The target is a TonB family protein from Hydrogenophaga.

Target sequence: MKAITVVAPDYPKWISKVHSGSVLIRFTINPLGLVTGVTPRPDDNPELVRLMTEALETWRFEPPLRDGKPTSVRMNLPFRFAVQ

Starting nanobody, numbered sequentially rather than by an antibody scheme: QVQLQESGGGLVQAGGSLRLSCAASGGTFDLGNMAWFRQAPGKAREFAAGIDWLFGRTDYEDSVKGRFTISRDNAKNTMYLQMNSLKPEDTAVYYCAAETAVIVGDGFNERDFDYWGKGTQVTVSS

Predicted structure:
């Protein structure tokens, strides 16, 4: 599966000094290659979840295929926000 | 689980070139960062070059900028390090490293990488 457009979250240094760590986010890449169903863990840092969700909602992928037909793919990705 | 296999090391004269390869298998490493670290005799292991797989960013240690080029071949799941204008100071064991998490921020620190190859020796003679 190939990304067409992926932009990193806006994570400036002043935020990184007070919010850092890992979040695990489930989302769906639908048959149009768009991100839907963004679902974080309940206990992850809400500021990091907000930043990652805002970026994820702009991402685009090549439409995922199953047997040559567009399909949906579920993703479960860890994101590590490293102090800068 | 991600497994990493380095190749391409060897003995080369100063001013020469080598290309290191790191073949990756298993996991979802396509979405993570990869890097080359090196350890010279009697020294700590240091970052040499890194590539952000998802966001397309590259970075280099100052001493290798302009001489080393990191790249990836998506079809082969292989990372490369092209090393030109080699110097005796570049003599080291070169390690391939990978992280499967997507890193936001400055992500090429040794502690960010969970998977390591066994290393390949590069020796640059004067």
């Amino acid at each position: 599966m190939k990304a067409i457009t992926v932009v990193a979250p806006d994570y400036p240094k002043w935020i990184s000094k007070v919010h850092s760590g890992s979040v695990l986010i489930r989302f769906t890449i639908n048959p149009l290659g768009l991100v839907t169903g963004v679902t974080p863990r309940p206990d992850d840092n809400p500021e990091l979840v907000r930043l990652m969700t805002e970026a994820l909602e702009t991402w685009r992928f090549e439409p995922p295929l199953r047997d040559g037909k567009p399909t949906s793919v579920r993703m479960n990705l860890p994101f590590r926000f490293a102090v800068q | 689980q991600v497994q990493l296999q380095e190749s391409g090391g060897g003995l080369v004269q100063a001013g020469g070139s080598l290309r290191l390869s790191c073949a990756a298998s298993g996991g979802t490493f396509d979405l993570g960062n990869m890097a080359w670290f090196r350890q010279a005799p009697g020294k700590a292991r240091e970052f040499a070059a890194g590539i952000d797989w998802l966001f397309g960013r590259t970075d280099y240690e100052d001493s290798v900028k302009g001489r080393f080029t990191i790249s990836r071949d998506n079809a082969k799941n292989t990372m490369y390090l092209q090393m030109n204008s080699l110097k005796p100071e570049d003599t080291a064991v070169y390690y391939c490293a990978a992280e499967t998490a997507v890193i936001v921020g400055d992500g090429f620190n040794e502690r960010d990488f969970d998977y390591w190859g066994k290393g390949t020796q590069v020796t640059v003679s004067s």

All structures and changes in binding described here are computed predictions, unconfirmed by measurement.

## Design 1

Is binding preserved, improved or reduced by p.Glu99Asp and p.Val104Ile in the nanobody's CDR3? It is predicted to improve, making this the baseline, the design to beat. Asp99 keeps the salt bridge to target Arg80. Ile104 retains valine's packing against target Pro9, Tyr11 and Phe81 and also reaches Met52. It may fill this hydrophobic pocket better, though either mutation could contribute.

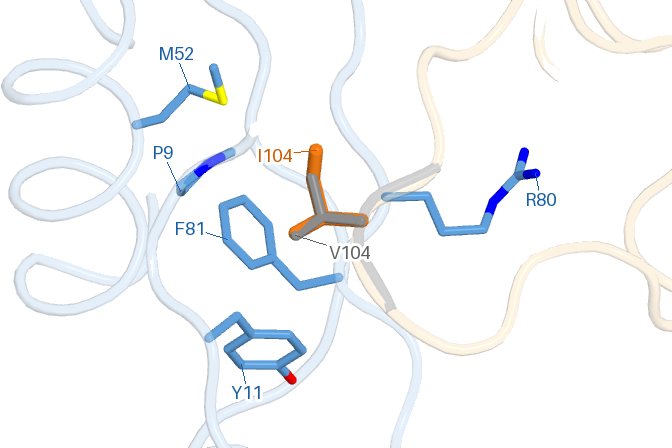
The p.Val104Ile site, with the old side chain gray, the new one orange, and target Pro9, Tyr11, Met52, Arg80 and Phe81 blue. Throughout, dashed lines are the polar contacts of just the one model drawn; the text follows the consensus of the predictions, so the two can differ.

## Design 2

What should we expect from p.Val102Thr? Binding is likely impaired relative to the baseline. Threonine keeps the backbone hydrogen bonds to target Pro78 and Arg80, but its hydroxyl probably suits the neighbouring Phe79 poorly. Binder Ile104 also loses touch with target Met52.

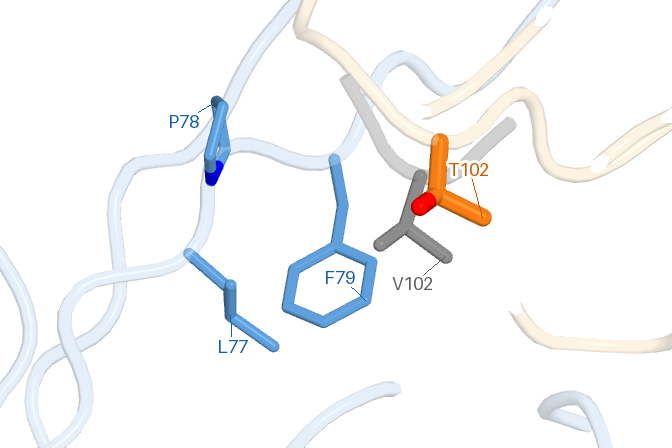
The p.Val102Thr site beside target Leu77, Pro78 and Phe79.

## Design 3

How do p.Ile103Gly, p.Gly105Ser and p.Asp106Gln affect binding? Very unfavourably, the prediction says. In the baseline, binder Ile103 grazes target Arg80, Gly105 brushes target Tyr11, Ala82 and Gln84, and Asp106 rests against target Gln84. The variant cannot be placed reliably, so the cause remains open.

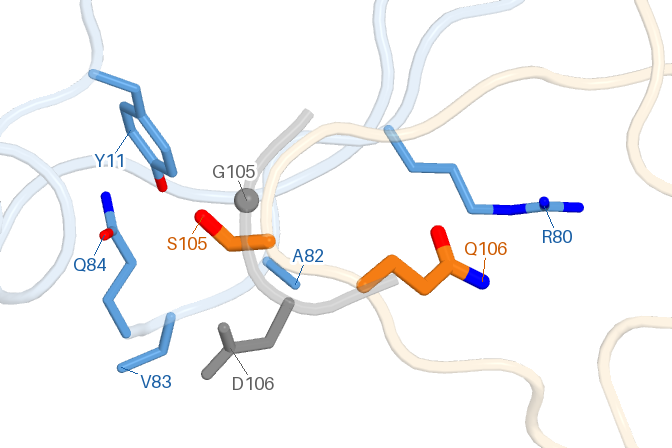
Mutations p.Gly105Ser and p.Asp106Gln near target Tyr11, Arg80, Ala82, Val83 and Gln84.

## Design 4

Does binding hold, rise or fall with p.Asp30Leu, p.Val102Trp and p.Asp112Glu? Predicted binding falls sharply, and no convincing complex emerges. Binder Asp30 has no stable contact beforehand, while Asp112 leans on target Arg80. Tryptophan may be too bulky for valine's place against target Phe79, but its effect is not isolated.

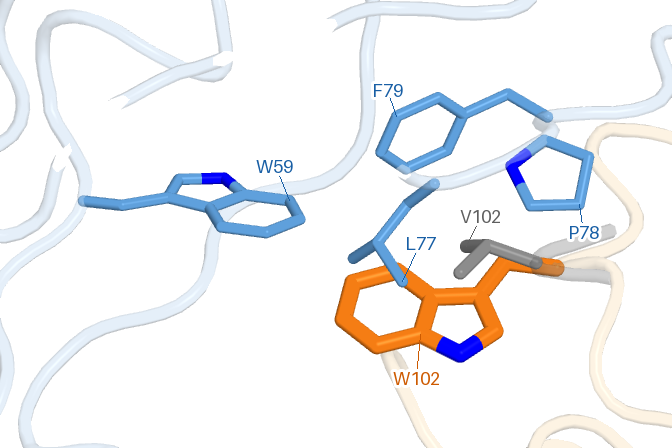
The p.Val102Trp site with target Trp59, Leu77, Pro78 and Phe79.

## Design 5

What is the expected outcome of p.Gly105Met? Binding is likely far weaker than the baseline's, with no dependable placement. Glycine only skims target Tyr11, Ala82 and Gln84, so the loop may need its small size or backbone freedom.

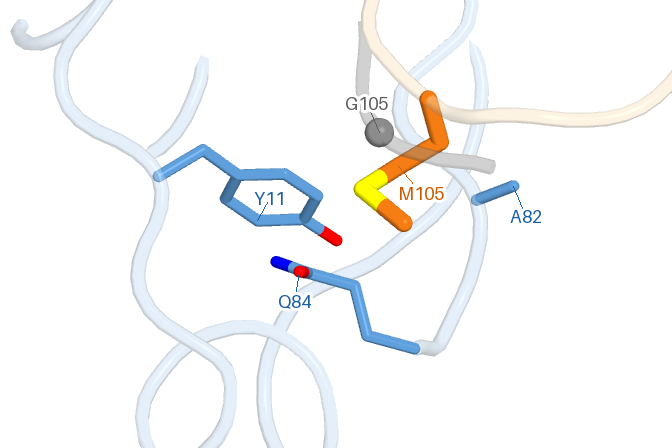
The p.Gly105Met site near target Tyr11, Ala82 and Gln84.

## Design 6

What effect does p.Ile103Gln have? A favourable one: modelled binding improves, and this becomes the baseline. Where isoleucine merely grazes target Arg80, glutamine hydrogen-bonds to it and lies against Ala82. A polar side chain seems better suited beside that charge, even though binder Asp106 loses its packing with target Gln84.

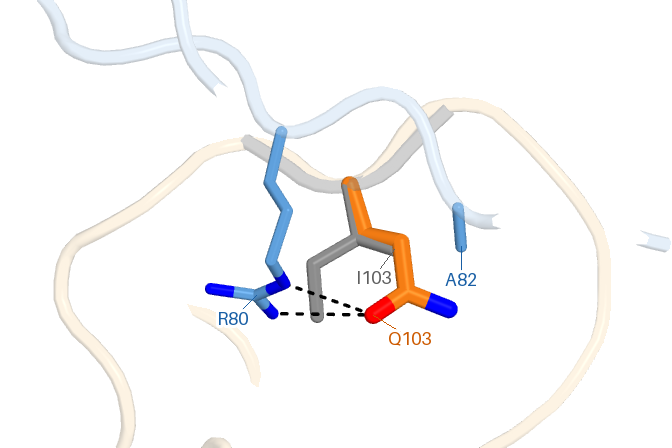
The p.Ile103Gln site with target Arg80 and Ala82.

## Design 7

Is binding preserved, improved or reduced by p.Ala101Phe and p.Phe113Met? It is predicted to be roughly preserved, so the baseline stays. Phe101 adds target Ser22 to alanine's contacts with Pro78 and Arg80, without a net gain for the pair. Binder position 113 makes no lasting contact either way.

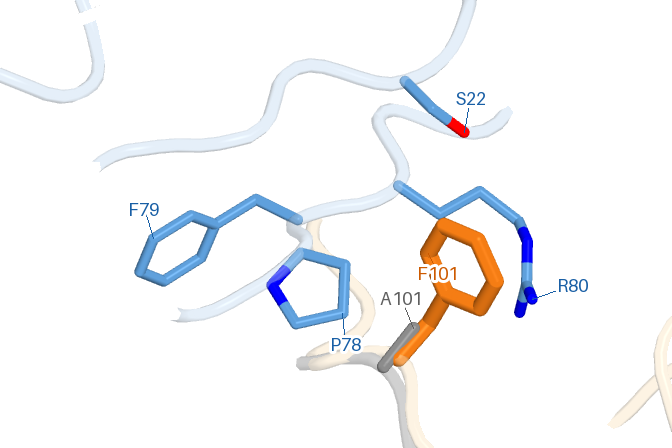
The p.Ala101Phe site with target Ser22, Pro78, Phe79 and Arg80.

## Design 8

How should p.Phe55Gly with p.Asp106Ser compare with the baseline? Binding is likely much impaired. Glycine removes the CDR2 ring that sits against target Val6, Ala8 and Trp59, whereas binder position 106 is peripheral before and after. Binder Trp53 replaces Leu54 against target Trp59, and binder Gln103 loses its hydrogen bond. The missing ring is the likelier cause, though it is not tested alone.

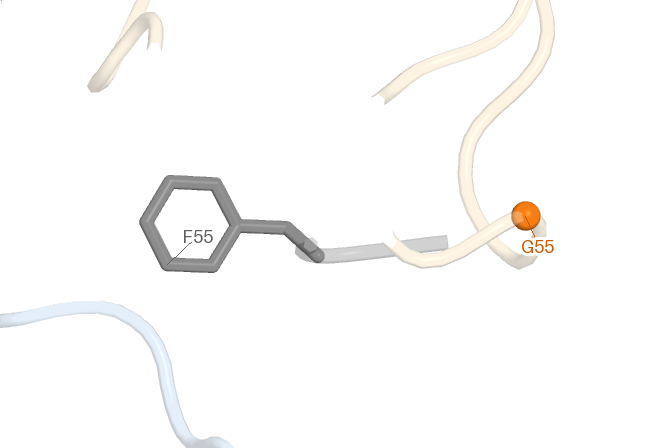
The p.Phe55Gly site, with the old binder laid onto the new pose.

## Design 9

What do p.Asp52Ser, p.Ala101Phe and p.Val102Ile do to binding? They improve it in the prediction, and all three enter the baseline. Ile102 keeps valine's backbone bonds and contact with target Phe79 while reaching Leu77. Phe101 again adds target Ser22, and binder position 52 has no steady contact in either form. Extra hydrophobic packing is plausible, but no single mutation can take the credit.

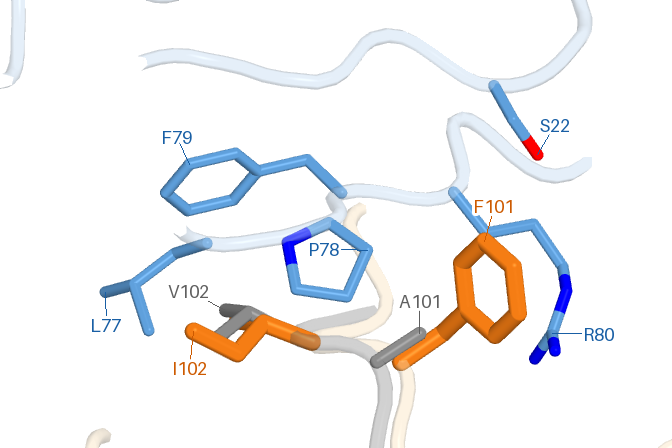
Mutations p.Val102Ile and p.Ala101Phe with target Ser22, Leu77, Pro78, Phe79 and Arg80.

## Design 10

Does p.Leu54Phe preserve, improve or reduce binding? It reduces predicted binding. Both side chains meet target Val6 and Trp59, but binder Leu31 now loses target Leu77, and binder Ile104 loses target Met52. The larger ring may nudge the whole nanobody out of position.

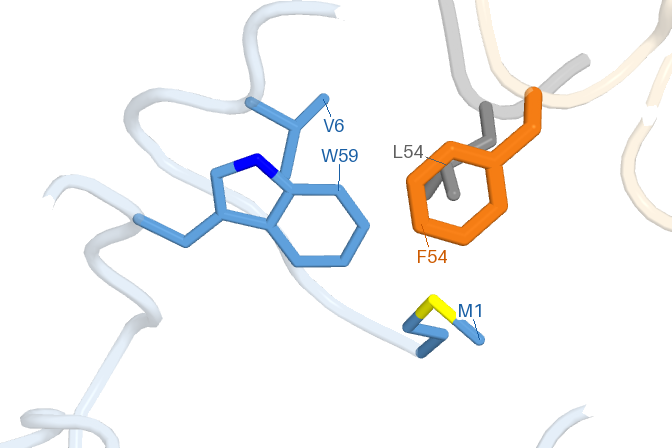
The p.Leu54Phe site with target Met1, Val6 and Trp59.

## Design 11

What should we expect from p.Arg111Glu? Binding is likely comparable, and the baseline stands. Neither side chain steadily touches the target, which may explain why reversing the charge is tolerated. A new contact between binder Phe29 and target Met1 brings no evident benefit.

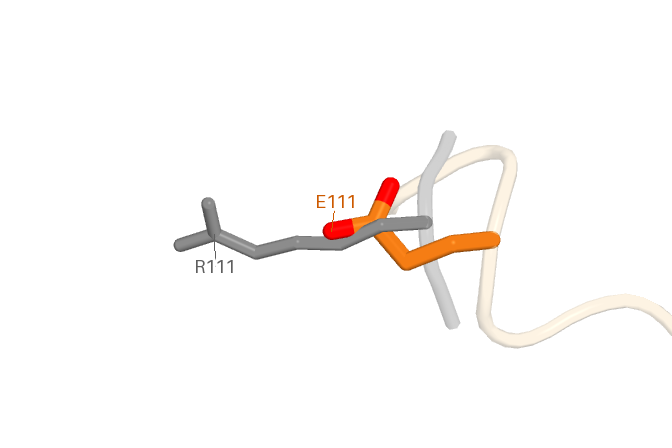
A close-up of p.Arg111Glu.

## Design 12

How does p.Asp112Tyr affect binding? The computed effect is about neutral, so the mutation is not kept. Tyrosine stays against target Arg80 and adds Ala82, suggesting that a negative charge is not essential here.

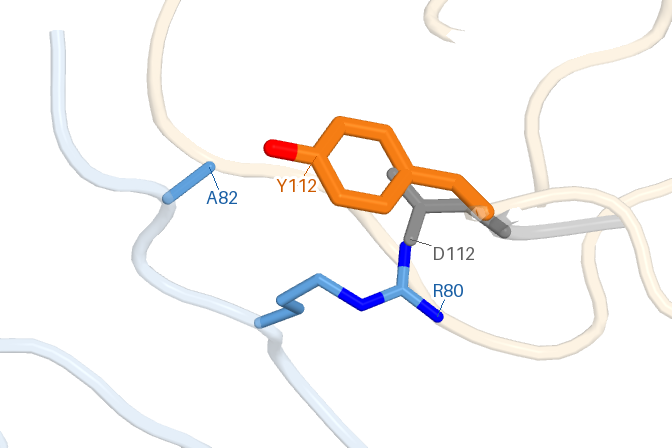
The p.Asp112Tyr site with target Arg80 and Ala82.

## Design 13

Does binding hold, rise or fall with the reversion p.Asp99Glu? It is predicted to fall. Both acids form a salt bridge with target Arg80, but nearby contacts shift: binder Ile104 gains packing with target Phe79 and Arg80, while binder Gln103 loses target Ala82. The shorter aspartate may hold the loop in a better position.

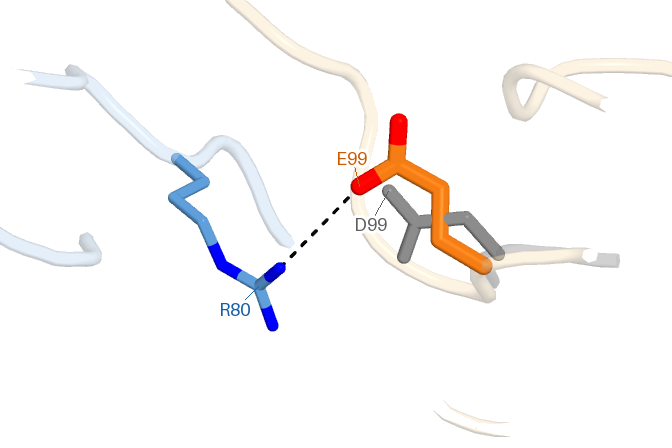
The p.Asp99Glu site with target Arg80.

## Design 14

What is the expected outcome of p.Asp112Leu? Binding is likely far worse than the baseline's. Aspartate's packing on target Arg80 gives way to a backbone hydrogen bond and contact with Ala82. Binder Asp114 gains a salt bridge to target Arg80, while binder Gln103 loses target Ala82. These contacts do not explain so large a drop, especially as tyrosine is tolerated.

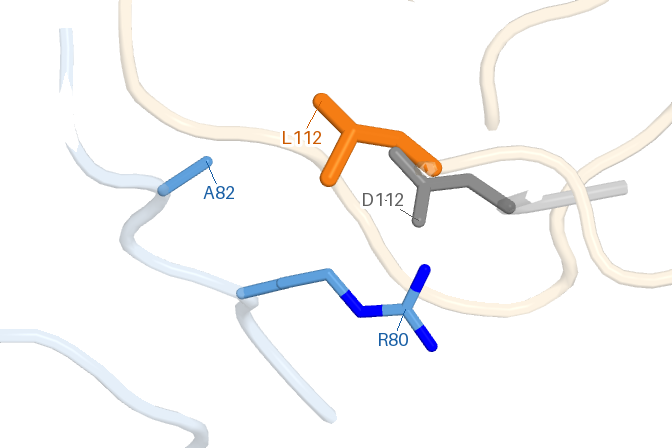
The p.Asp112Leu site with target Arg80 and Ala82.

## Design 15

What effect do p.Phe101Ser and p.Ile104Pro have? Predicted binding suffers badly, with no trustworthy arrangement of the complex. Serine removes the ring lying against target Ser22, Pro78 and Arg80. Proline lacks an amide hydrogen, so it probably disrupts position 104's backbone pairing with target Arg80 and Ala82. Both may contribute.

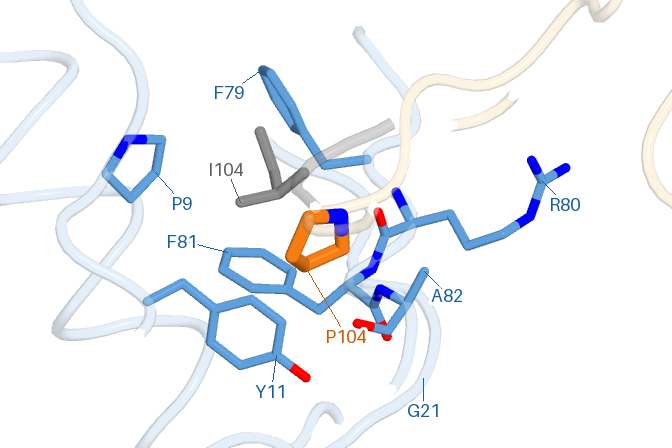
The p.Ile104Pro variant laid onto the earlier pose, near target Pro9, Tyr11, Arg80, Phe81 and Ala82.

## Design 16

Is binding preserved, improved or reduced by p.Ile104Glu? It is greatly reduced in the prediction, and the nanobody finds no reliable fit. Burying a charge in isoleucine's place among target Pro9, Tyr11, Met52 and Phe81 is probably costly.

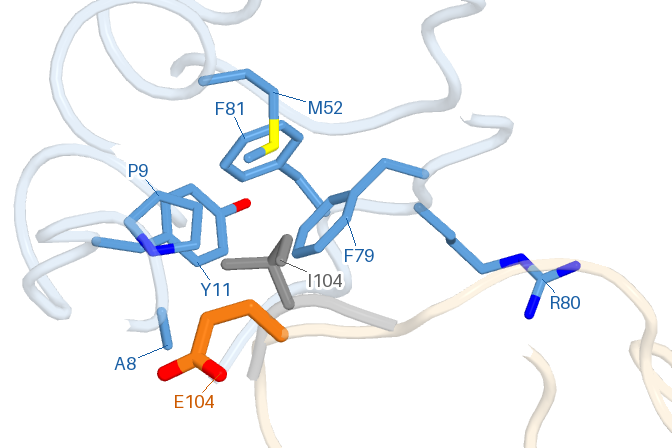
The p.Ile104Glu site among target Pro9, Tyr11, Met52, Phe79 and Phe81.

## Design 17

How should p.Leu31Phe, p.Asp99Thr and p.Ile104Leu fare against the baseline? Binding is likely much weaker. In CDR1, Phe31 keeps target Leu77 and adds Met75, but Thr99 gives up the salt bridge. Leu104 trades target Tyr11 and Met52 for Phe79. The lost charge and altered pocket fit could both matter.

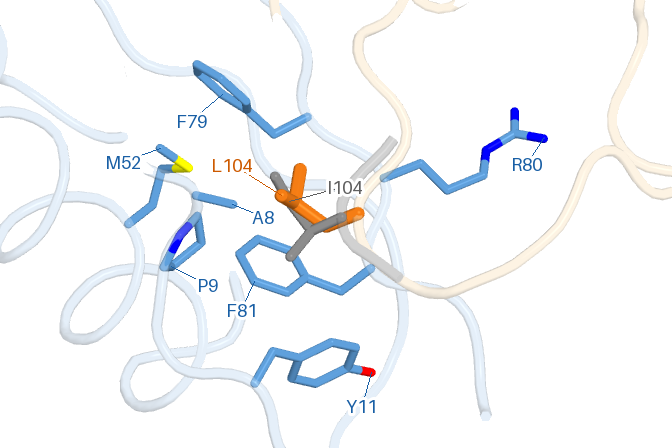
The p.Ile104Leu site among target Pro9, Tyr11, Met52, Phe79 and Phe81.

## What the target wants

Design 9 is the best overall, combining p.Asp52Ser, p.Glu99Asp, p.Ala101Phe, p.Val102Ile, p.Ile103Gln and p.Val104Ile. It is predicted to bind far better than the starting nanobody, with moderate confidence in its interface.

Final sequence: QVQLQESGGGLVQAGGSLRLSCAASGGTFDLGNMAWFRQAPGKAREFAAGISWLFGRTDYEDSVKGRFTISRDNAKNTMYLQMNSLKPEDTAVYYCAADTFIQIGDGFNERDFDYWGKGTQVTVSS

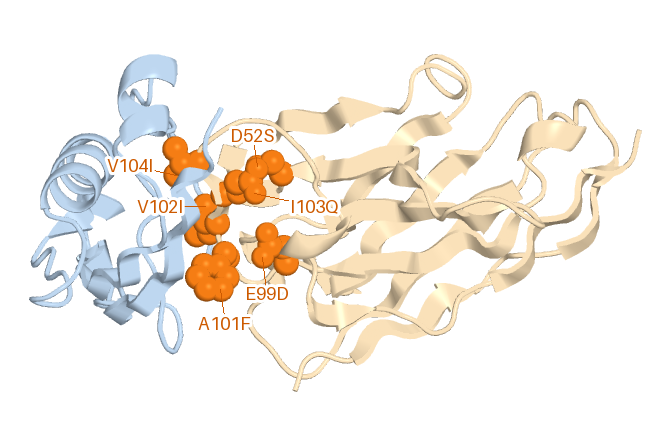
The final complex, with the target pale blue, the binder pale orange and the mutated side chains as orange spheres.

The predictions favour a CDR3 that pairs its backbone with the target strand at Pro78, Arg80 and Ala82. Binder positions 102 and 104 make those bonds, and the best design has branched, hydrophobic isoleucine at both. Around target Arg80, the preference is for a short acid at binder position 99 and polar glutamine at 103, although glutamine's hydrogen bond is not evident in the final model. Binder Leu54 and Phe55 cover target Val6 and Trp59, while binder Leu31 meets target Leu77.

The predictions argue against polarity at binder position 102, a negative charge at 104, extra bulk at 54 or 105, and leucine at 112. Tryptophan at 102, proline at 104 and losing Phe55 or the acid at 99 also look risky, though each appears only alongside other mutations. Added contacts alone are a poor guide, since several designs gain them and fare no better.